Designing a minibinder against a Deinococcus VapC family toxin

A tryptophan is the most distinctive residue in this largely helical patch of the target, a VapC family toxin from a Deinococcus type II toxin-antitoxin system. The binder is a 66-residue miniprotein.

Target sequence: MIIALDTNILVDLWAATPQGQLNSSALSRLAASGHGFVVCGVVYAELHAVPTITKVALDQALLQMLISVDSSSTLKMWEETGRVHALICQRRRSAGAVSNRRPLADHLIGAHALCRTDALLTHNARDFSDFTTLNIICI

Starting binder: MIEKLEEYLKMVAKKKGIPVGRRIGFRFIFAKAAGASYEEMVEITAQIVEDRGENPEDFLKWLEEN

Predicted structure:
């Protein structure tokens, strides 16, 4: 399988917490089973916010971990992003919530994983539940 | 100095049959990219060594000798 990685899967690797070890162990098991890893353009962009990281260091780390960057953006991905965004806005409106701005980042991550990969590895399966056919590996 | 840590991790990984592309470890690679201190990298290396079923005290002794 080709597995898309959510941002926090990678960000938590260097945290001095049990989560970093769990993420490392999960990635190691998936790699040993012959699976490949990819990050979408949104995840790649978010990784630049890791303190002290440089583009060169990030690119080298991703290459060394055999994690590819798929910055492709297709109309189908935008359609799925829009579909999920509309569902979330409808539910928020029905619950009486008001928002001047709605973040699309998670919607793009989910849409990319659905349209271009076989699964999404994430800590937050509930954030992607509106992608009903998406194979979610939750750790 | 960081190269010695990587050398040790590769040695342990080879002993444990870990494939060449995975021998250093995801945690080490990303912590290095994020600018972790040498002391933090030593601690992370010791944790990886222990996770791989080896005694981290043997690693620390090796590090002092090399």
């Amino acid at each position: 399988m080709i597995i898309a990685l959510d941002t926090n899967i990678l960000v938590d690797l260097w945290a001095a917490t049990p989560q970093g070890q769990l993420n490392s162990s999960a990635l190691s098991r998936l790699a040993a089973s012959g699976h490949g890893f990819v990050v979408c353009g949104v995840v790649y962009a978010e990784l630049h916010a890791v303190p002290t990281i440089t583009k060169v260091a990030l690119d080298q780390a991703l290459l060394q971990m055999l994690i590819s960057v798929d910055s492709s953006s297709t109309l189908k991905m935008w359609e799925e992003t829009g579909r999920v965004h509309a569902l979330i806005c409808q539910r928020r409106r029905s619950a009486g919530a008001v928002s001047n701005r709605r973040p699309l980042a998670d919607h793009l991550i989910g849409a990319h994983a659905l349209c271009r990969t076989d699964a999404l590895l994430t800590h937050n399966a509930r954030d992607f539940s509106d992608f009903t056919t998406l194979n979610i590996i939750c750790i | 100095m960081i190269e010695k840590l990587e050398e040790y991790l590769k040695m342990v990984a080879k002993k444990k049959g870990i494939p060449v592309g995975r021998r250093i470890g995801f945690r080490f690679i990303f912590a290095k990219a994020a600018g972790a201190s040498y002391e933090e990298m030593v601690e992370i290396t010791a944790q990886i060594v222990e996770d791989r079923g080896e005694n981290p005290e043997d690693f620390l002794k090796w590090l002092e000798e090399n």

All the structures here are computed, and each outcome is a prediction from the modelled interface rather than a measurement. Every round mutates the baseline, meaning the best design so far, and is compared with it. The first baseline is the starting binder, which the prediction cannot place on the target with confidence.

Round 1. F26→L with I29→E is predicted to diminish binding. Both mutations lie in the binder's second helix, where one trades an aromatic ring for a smaller aliphatic group and the other introduces a negative charge. Neither version docks reliably, so there are no trustworthy contacts to compare.

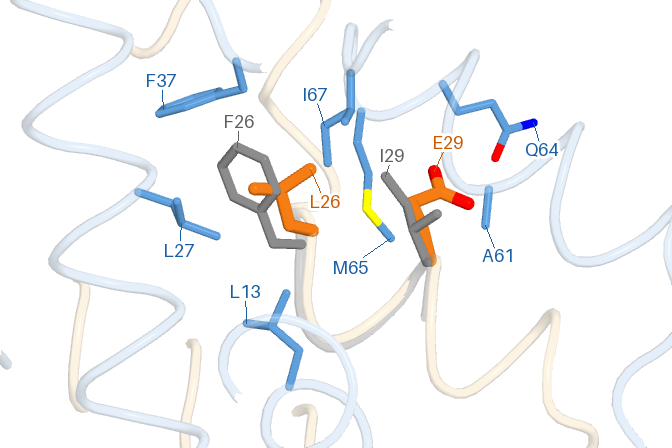
F26→L and I29→E near target L13, F37, A61 and M65, with old side chains gray, new ones orange and target residues blue. Dashes in these pictures mark polar contacts in a single prediction; the description keeps to bonds found in a majority of the models.

Round 2. Pairing F26→L with I29→L gives what is expected to be a weaker binder. Position 29 stays hydrophobic this time, with only its branching changed, but the placement is still uncertain. The charge on the glutamate is therefore unlikely to be the whole story in round 1.

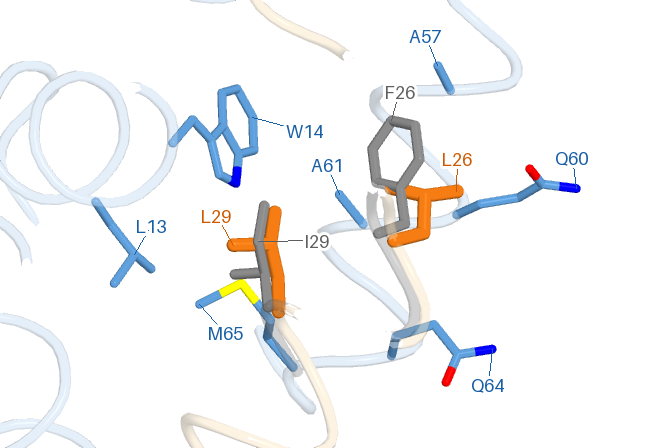
F26→L and I29→L near target L13, W14, A61 and M65, with the old binder overlaid on the new pose.

Round 3. The mutations F30→A and A33→N are predicted to diminish binding. They remove a large ring from the second helix and add a polar amide one turn along. That makes this face less hydrophobic, though without a dependable complex neither change can be blamed.

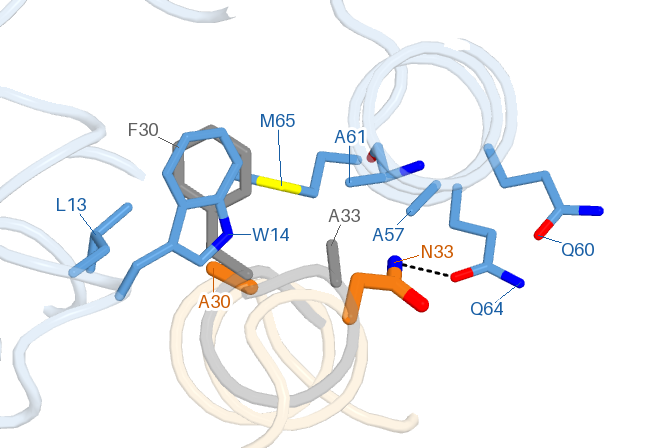
F30→A and A33→N beside target L13, W14, A57 and A61.

Round 4. With F26→I and A31→F, the design is expected to be a weaker binder. The second helix loses a phenylalanine at one position and gains one at another, on a different side. No settled binding mode emerges, and the structures offer no explanation.

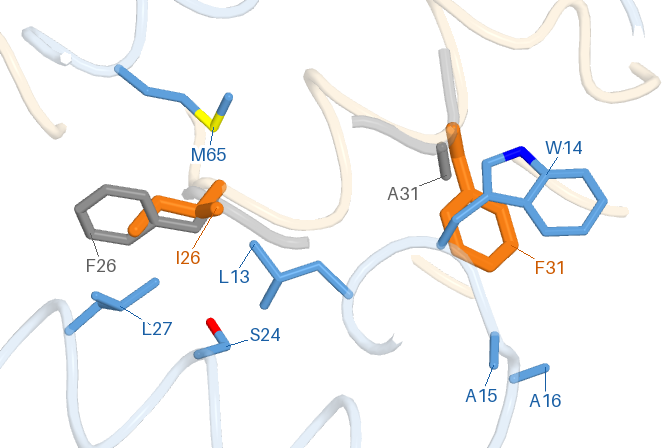
F26→I and A31→F with target L13, W14, L27 and M65.

Round 5. Combining F26→V and R27→T is predicted to diminish binding. Two neighbours in the second helix become short and beta-branched, a shape that helices generally tolerate poorly. That may contribute, but the docking remains too doubtful to say.

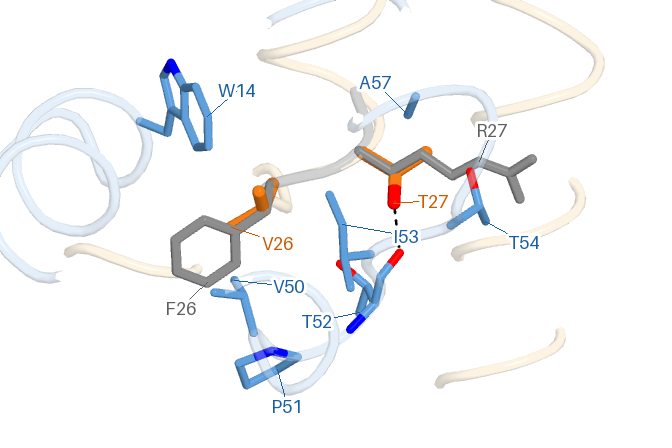
F26→V and R27→T near target W14, P51, T52 and I53, with the old binder superimposed on the new pose.

Round 6. F26→L alone is expected to make a weaker binder. This isolates the mutation shared by rounds 1 and 2. Leucine suits a helix well, so the ring itself may be what matters, although there is still no reliable interface to inspect.

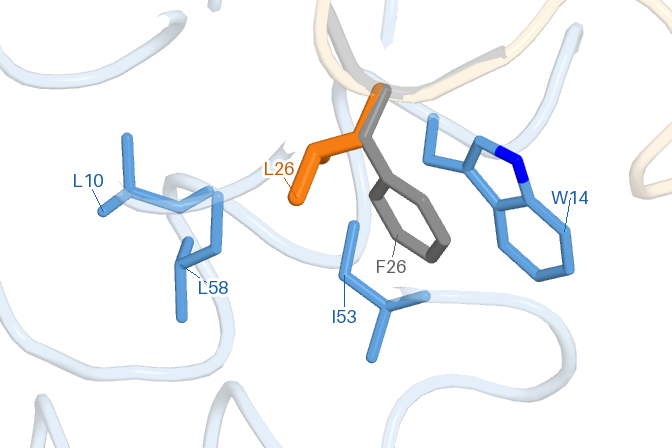
F26→L near target L10, W14, I53 and L58, with the old binder laid over the new pose.

Round 7. Together, F26→M and A31→L are predicted to diminish binding. A flexible methionine replaces the ring, and leucine adds bulk further along the same helix. The binder again finds no convincing position, and the starting sequence remains the baseline.

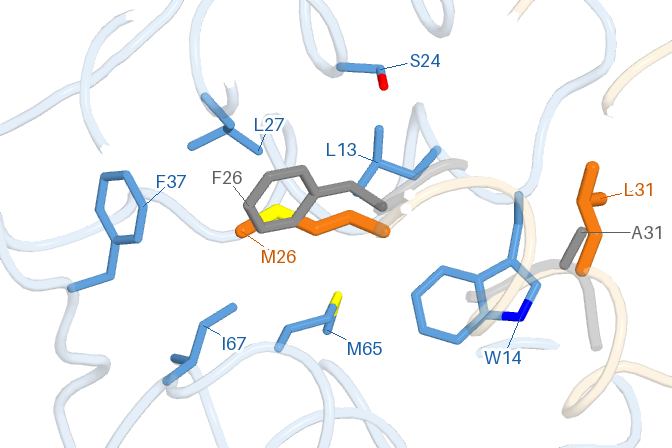
F26→M and A31→L among target L13, W14, F37 and M65.

Round 8. R27→Q with I29→V is predicted to boost binding. The second helix now has a credible place on the target. Binder Q27 lies against target L13, G20 and Q21 and hydrogen bonds to the backbone of target A15, while its own backbone bonds to target S24. Binder V29 rests on target A61, Q64 and M65. A neutral amide plausibly suits the polar edge of the site, and valine its hydrophobic surface, but the pair shares the credit. Both carry forward.

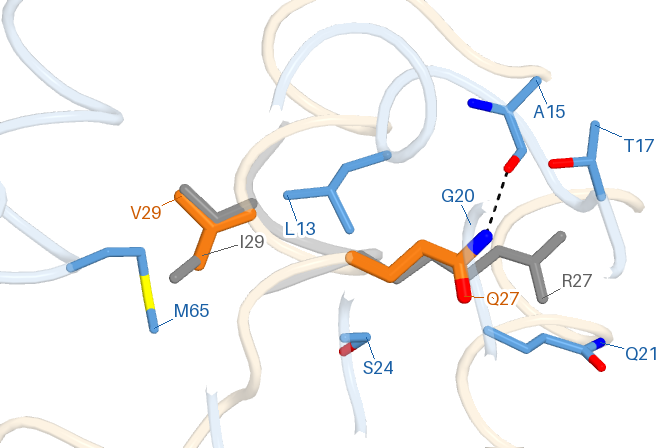
R27→Q and I29→V with target L13, A15, Q21, S24 and M65.

Round 9. Adding R22→Y and Q47→N yields what is expected to be a stronger binder. In the loop before the second helix, binder R22 lay against target A31 and L66 and hydrogen bonded to the backbone of target M65. Tyrosine gives up that bond and packs against all three. In the third helix, binder N47 still touches target Q21 but lacks the glutamine's hydrogen bond. A ring on a nonpolar patch may outweigh the lost bonds, though neither mutation is tried alone. This is the new baseline.

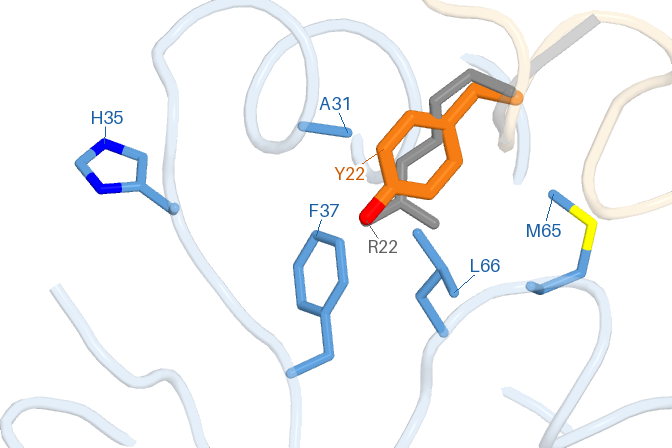
R22→Y beside target A31, F37, M65 and L66.

Round 10. Y22→I plus I44→V is predicted to diminish binding sharply. Binder I22 keeps target A31 and M65 but no longer reaches L66, while V44 in the third helix touches target A16 just as isoleucine did. Contacts gained elsewhere, including binder F26 with target I67, do not compensate. The shorter reach at 22 is a reasonable suspect, but the smaller side chain at 44 could also matter.

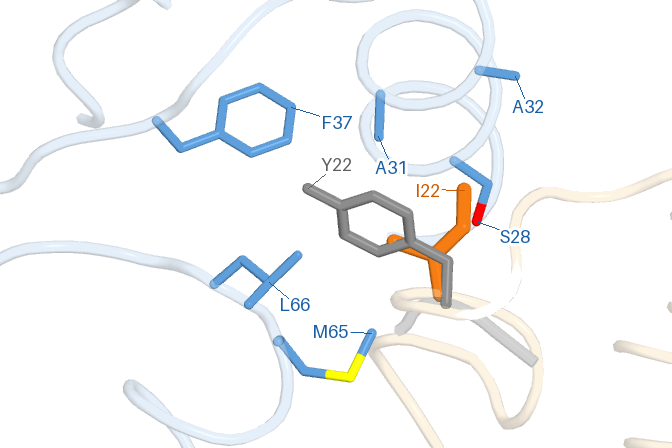
Y22→I with target A31, F37, M65 and L66.

Round 11. D51→L is expected to produce a much weaker binder. In the third helix, binder D51 both touches target S25 and hydrogen bonds to it. Leucine keeps the contact but cannot pair with a hydroxyl. Since nothing else is mutated, this is good evidence that the position favors a polar partner for the serine.

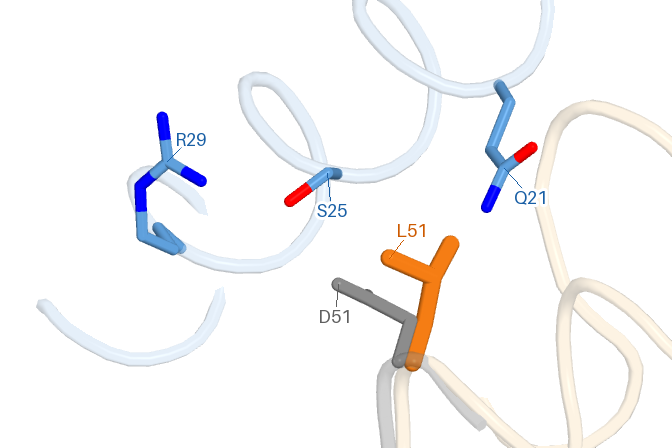
D51→L near target Q21, S25 and R29.

Round 12. A36→W is predicted to boost binding. The alanine, in the binder loop after the second helix, only grazes target W14. Tryptophan extends over target A15 and A16 and hydrogen bonds to the backbone of W14, probably benefiting from an indole that offers both a broad surface and an NH donor. The surroundings shift too. Binder Q27 switches its backbone partner from target A15 to L13, and binder A33 and Y22 gain target W14 and F37 respectively. Binder A34 loses a backbone bond to target T52, and binder E43 leaves target A16. W36 joins the baseline.

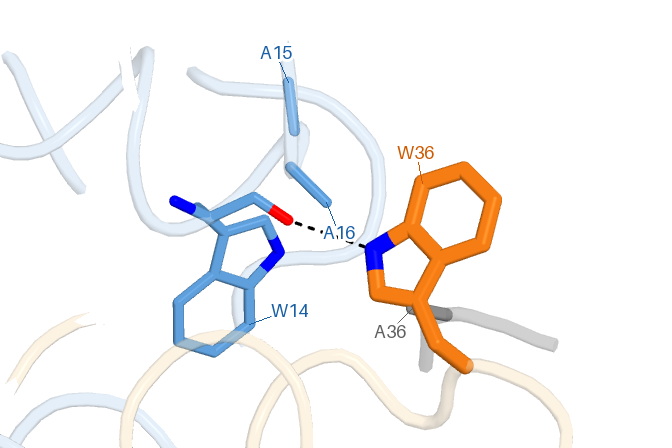
A36→W against target W14, A15 and A16.

Round 13. The mutation F26→P is predicted to diminish binding greatly. In the baseline, binder F26 nestles among target L13, S24, L27, S28, F37, M65 and I67. With proline, the complex can no longer be modelled with confidence. Proline both removes the aromatic ring and lacks the backbone NH a helix uses, so packing and helix shape may suffer together.

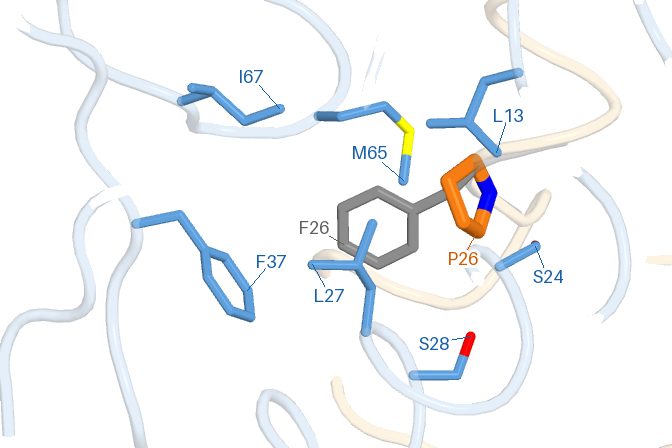
F26→P with target L13, L27, F37, M65 and I67, the variant overlaid on the earlier pose.

Round 14. The variant carrying E40→K and N55→D is expected to be a stronger binder. Binder E40, in the third helix, has no consistent target contact, and lysine merely brushes target A16. Position 55, in a binder loop, makes no lasting contact either way. The contacts do not explain the gain, though altered surface charge might. Both mutations are kept.

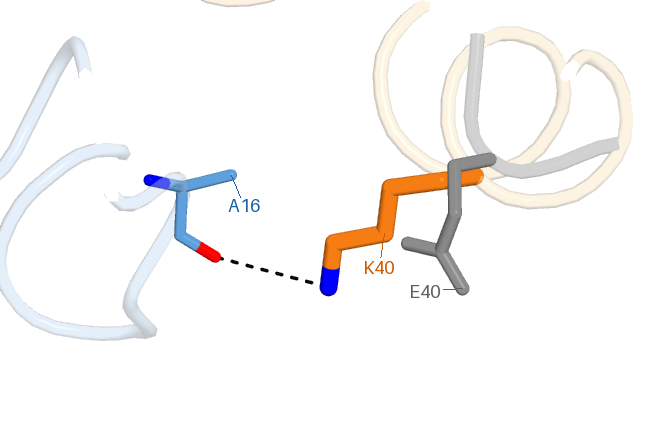
E40→K near target A16.

Round 15. F26→W with F30→L is predicted to diminish binding severely. In the baseline, binder F30 sits one turn from F26, against target L10, L13, W14, A61, L62, M65 and I67, so the two rings cover adjoining hydrophobic surfaces. Enlarging one and shrinking the other leaves no dependable pose. Tryptophan may crowd its spot, or leucine may underfill its own, and this pair cannot separate the two.

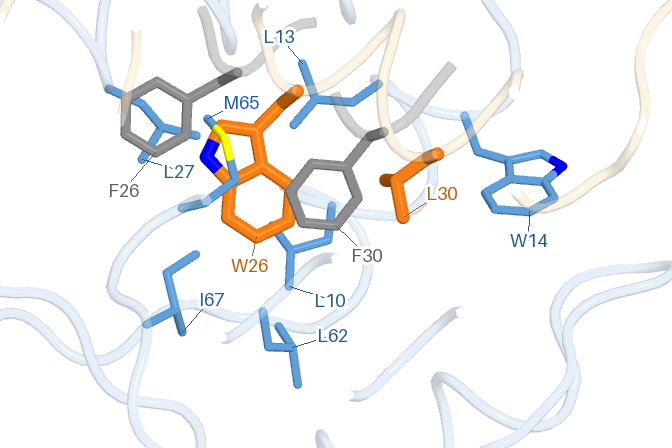
F26→W and F30→L among target L10, L13, W14, L27 and M65.

Round 16. Q27→R, which restores the starting residue, is expected to give a far weaker binder. Binder Q27 hydrogen bonds to the backbone of target L13 and Q21. Arginine instead bonds to the backbone of target A16 and T17 and to the Q21 side chain, and also touches G20. Meanwhile, binder N47 and D51 lose their packing on target Q21 and S25. The long, charged side chain may push the third helix away despite its own contacts. This suggests that glutamine contributed in round 8.

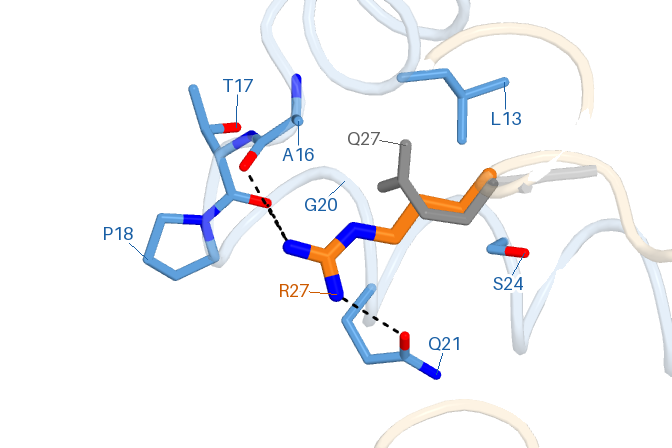
Q27→R with target L13, A16, T17, Q21 and S24.

Round 17. G21→A together with F30→I is predicted to diminish binding by a wide margin. Binder G21, in the loop before the second helix, skims target Q64, M65 and L66, while F30 fills the surface beside target W14. The variant has no reliable placement. Isoleucine probably covers less than the ring does, but alanine could also restrict a loop that needs glycine's flexibility.

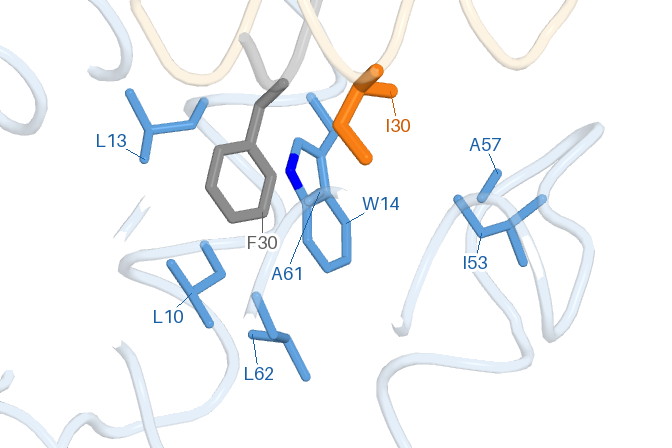
F30→I near target L10, L13, W14, A61 and L62.

Round 18. With K40→W, a weaker binder is expected. The binder lysine's light touch on target A16 disappears, and the indole finds no regular partner. So small a contact change explains little. Still, lysine is favored here over a large aromatic with nothing to lean on.

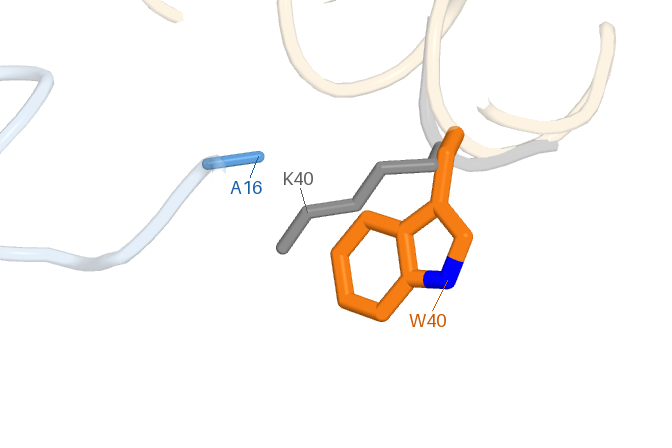
K40→W near target A16.

Round 19. F26→I and A34→S are predicted to diminish binding substantially. Binder I26 retains target L13, L27 and M65 but loses S24, S28, F37 and I67. At the end of the same helix, binder S34 keeps alanine's contact with target W14 and adds hydrogen bonds to its backbone and side chain. Binder D51 also stops packing on target S25. The lost ring is the likelier cause, given the other results at 26, although the serine is not tested separately.

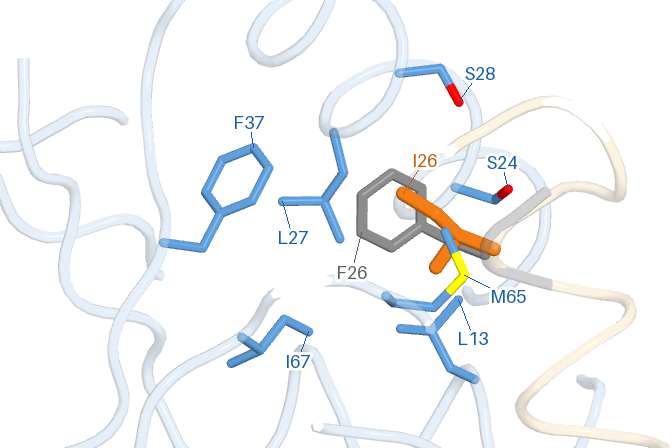
F26→I among target L13, S24, L27, F37, M65 and I67.

The best design overall comes from round 14 and carries R22→Y, R27→Q, I29→V, A36→W, E40→K, Q47→N and N55→D. It has a confidently modelled interface and is expected to be a much stronger binder than the start.

Final binder: MIEKLEEYLKMVAKKKGIPVGYRIGFQFVFAKAAGWSYEKMVEITANIVEDRGEDPEDFLKWLEEN

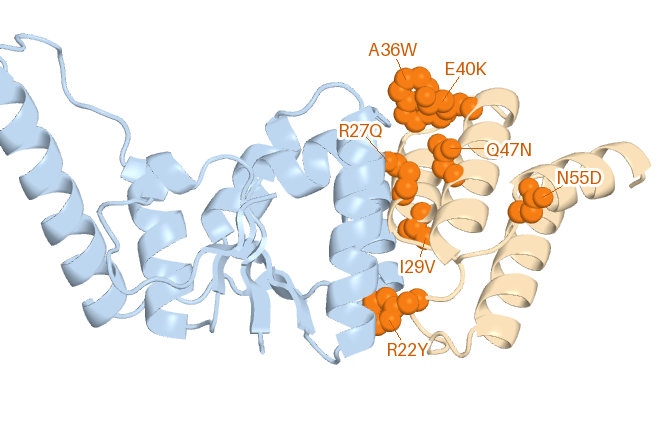
The whole final complex, with the target pale blue, the binder pale orange and side chains that differ from the start as orange spheres.

For this target, the predictions favor a helix that lays two phenylalanines, binder F26 and F30, into the hydrophobic surface around target L13, W14, F37, M65 and I67. Every variant replacing either one fares worse, although F30 is only ever changed alongside another residue. Small nonpolar side chains complete that face, with binder V29 near target M65 and binder A33 and A34 against target W14.

At the rim, the predictions favor aromatics in the flanking loops, with binder Y22 reaching target L66 and binder W36 covering target A15 and A16. The polar edge suits a neutral amide at binder 27, bonding to the target backbone, and an aspartate at binder 51 for target S25, with binder N47 resting on target Q21. Avoid shrinking the central rings or putting proline at 26, and avoid arginine at 27, leucine at 51 and tryptophan at 40. Extra hydrogen bonds do not guarantee a predicted gain, especially when packing is lost elsewhere.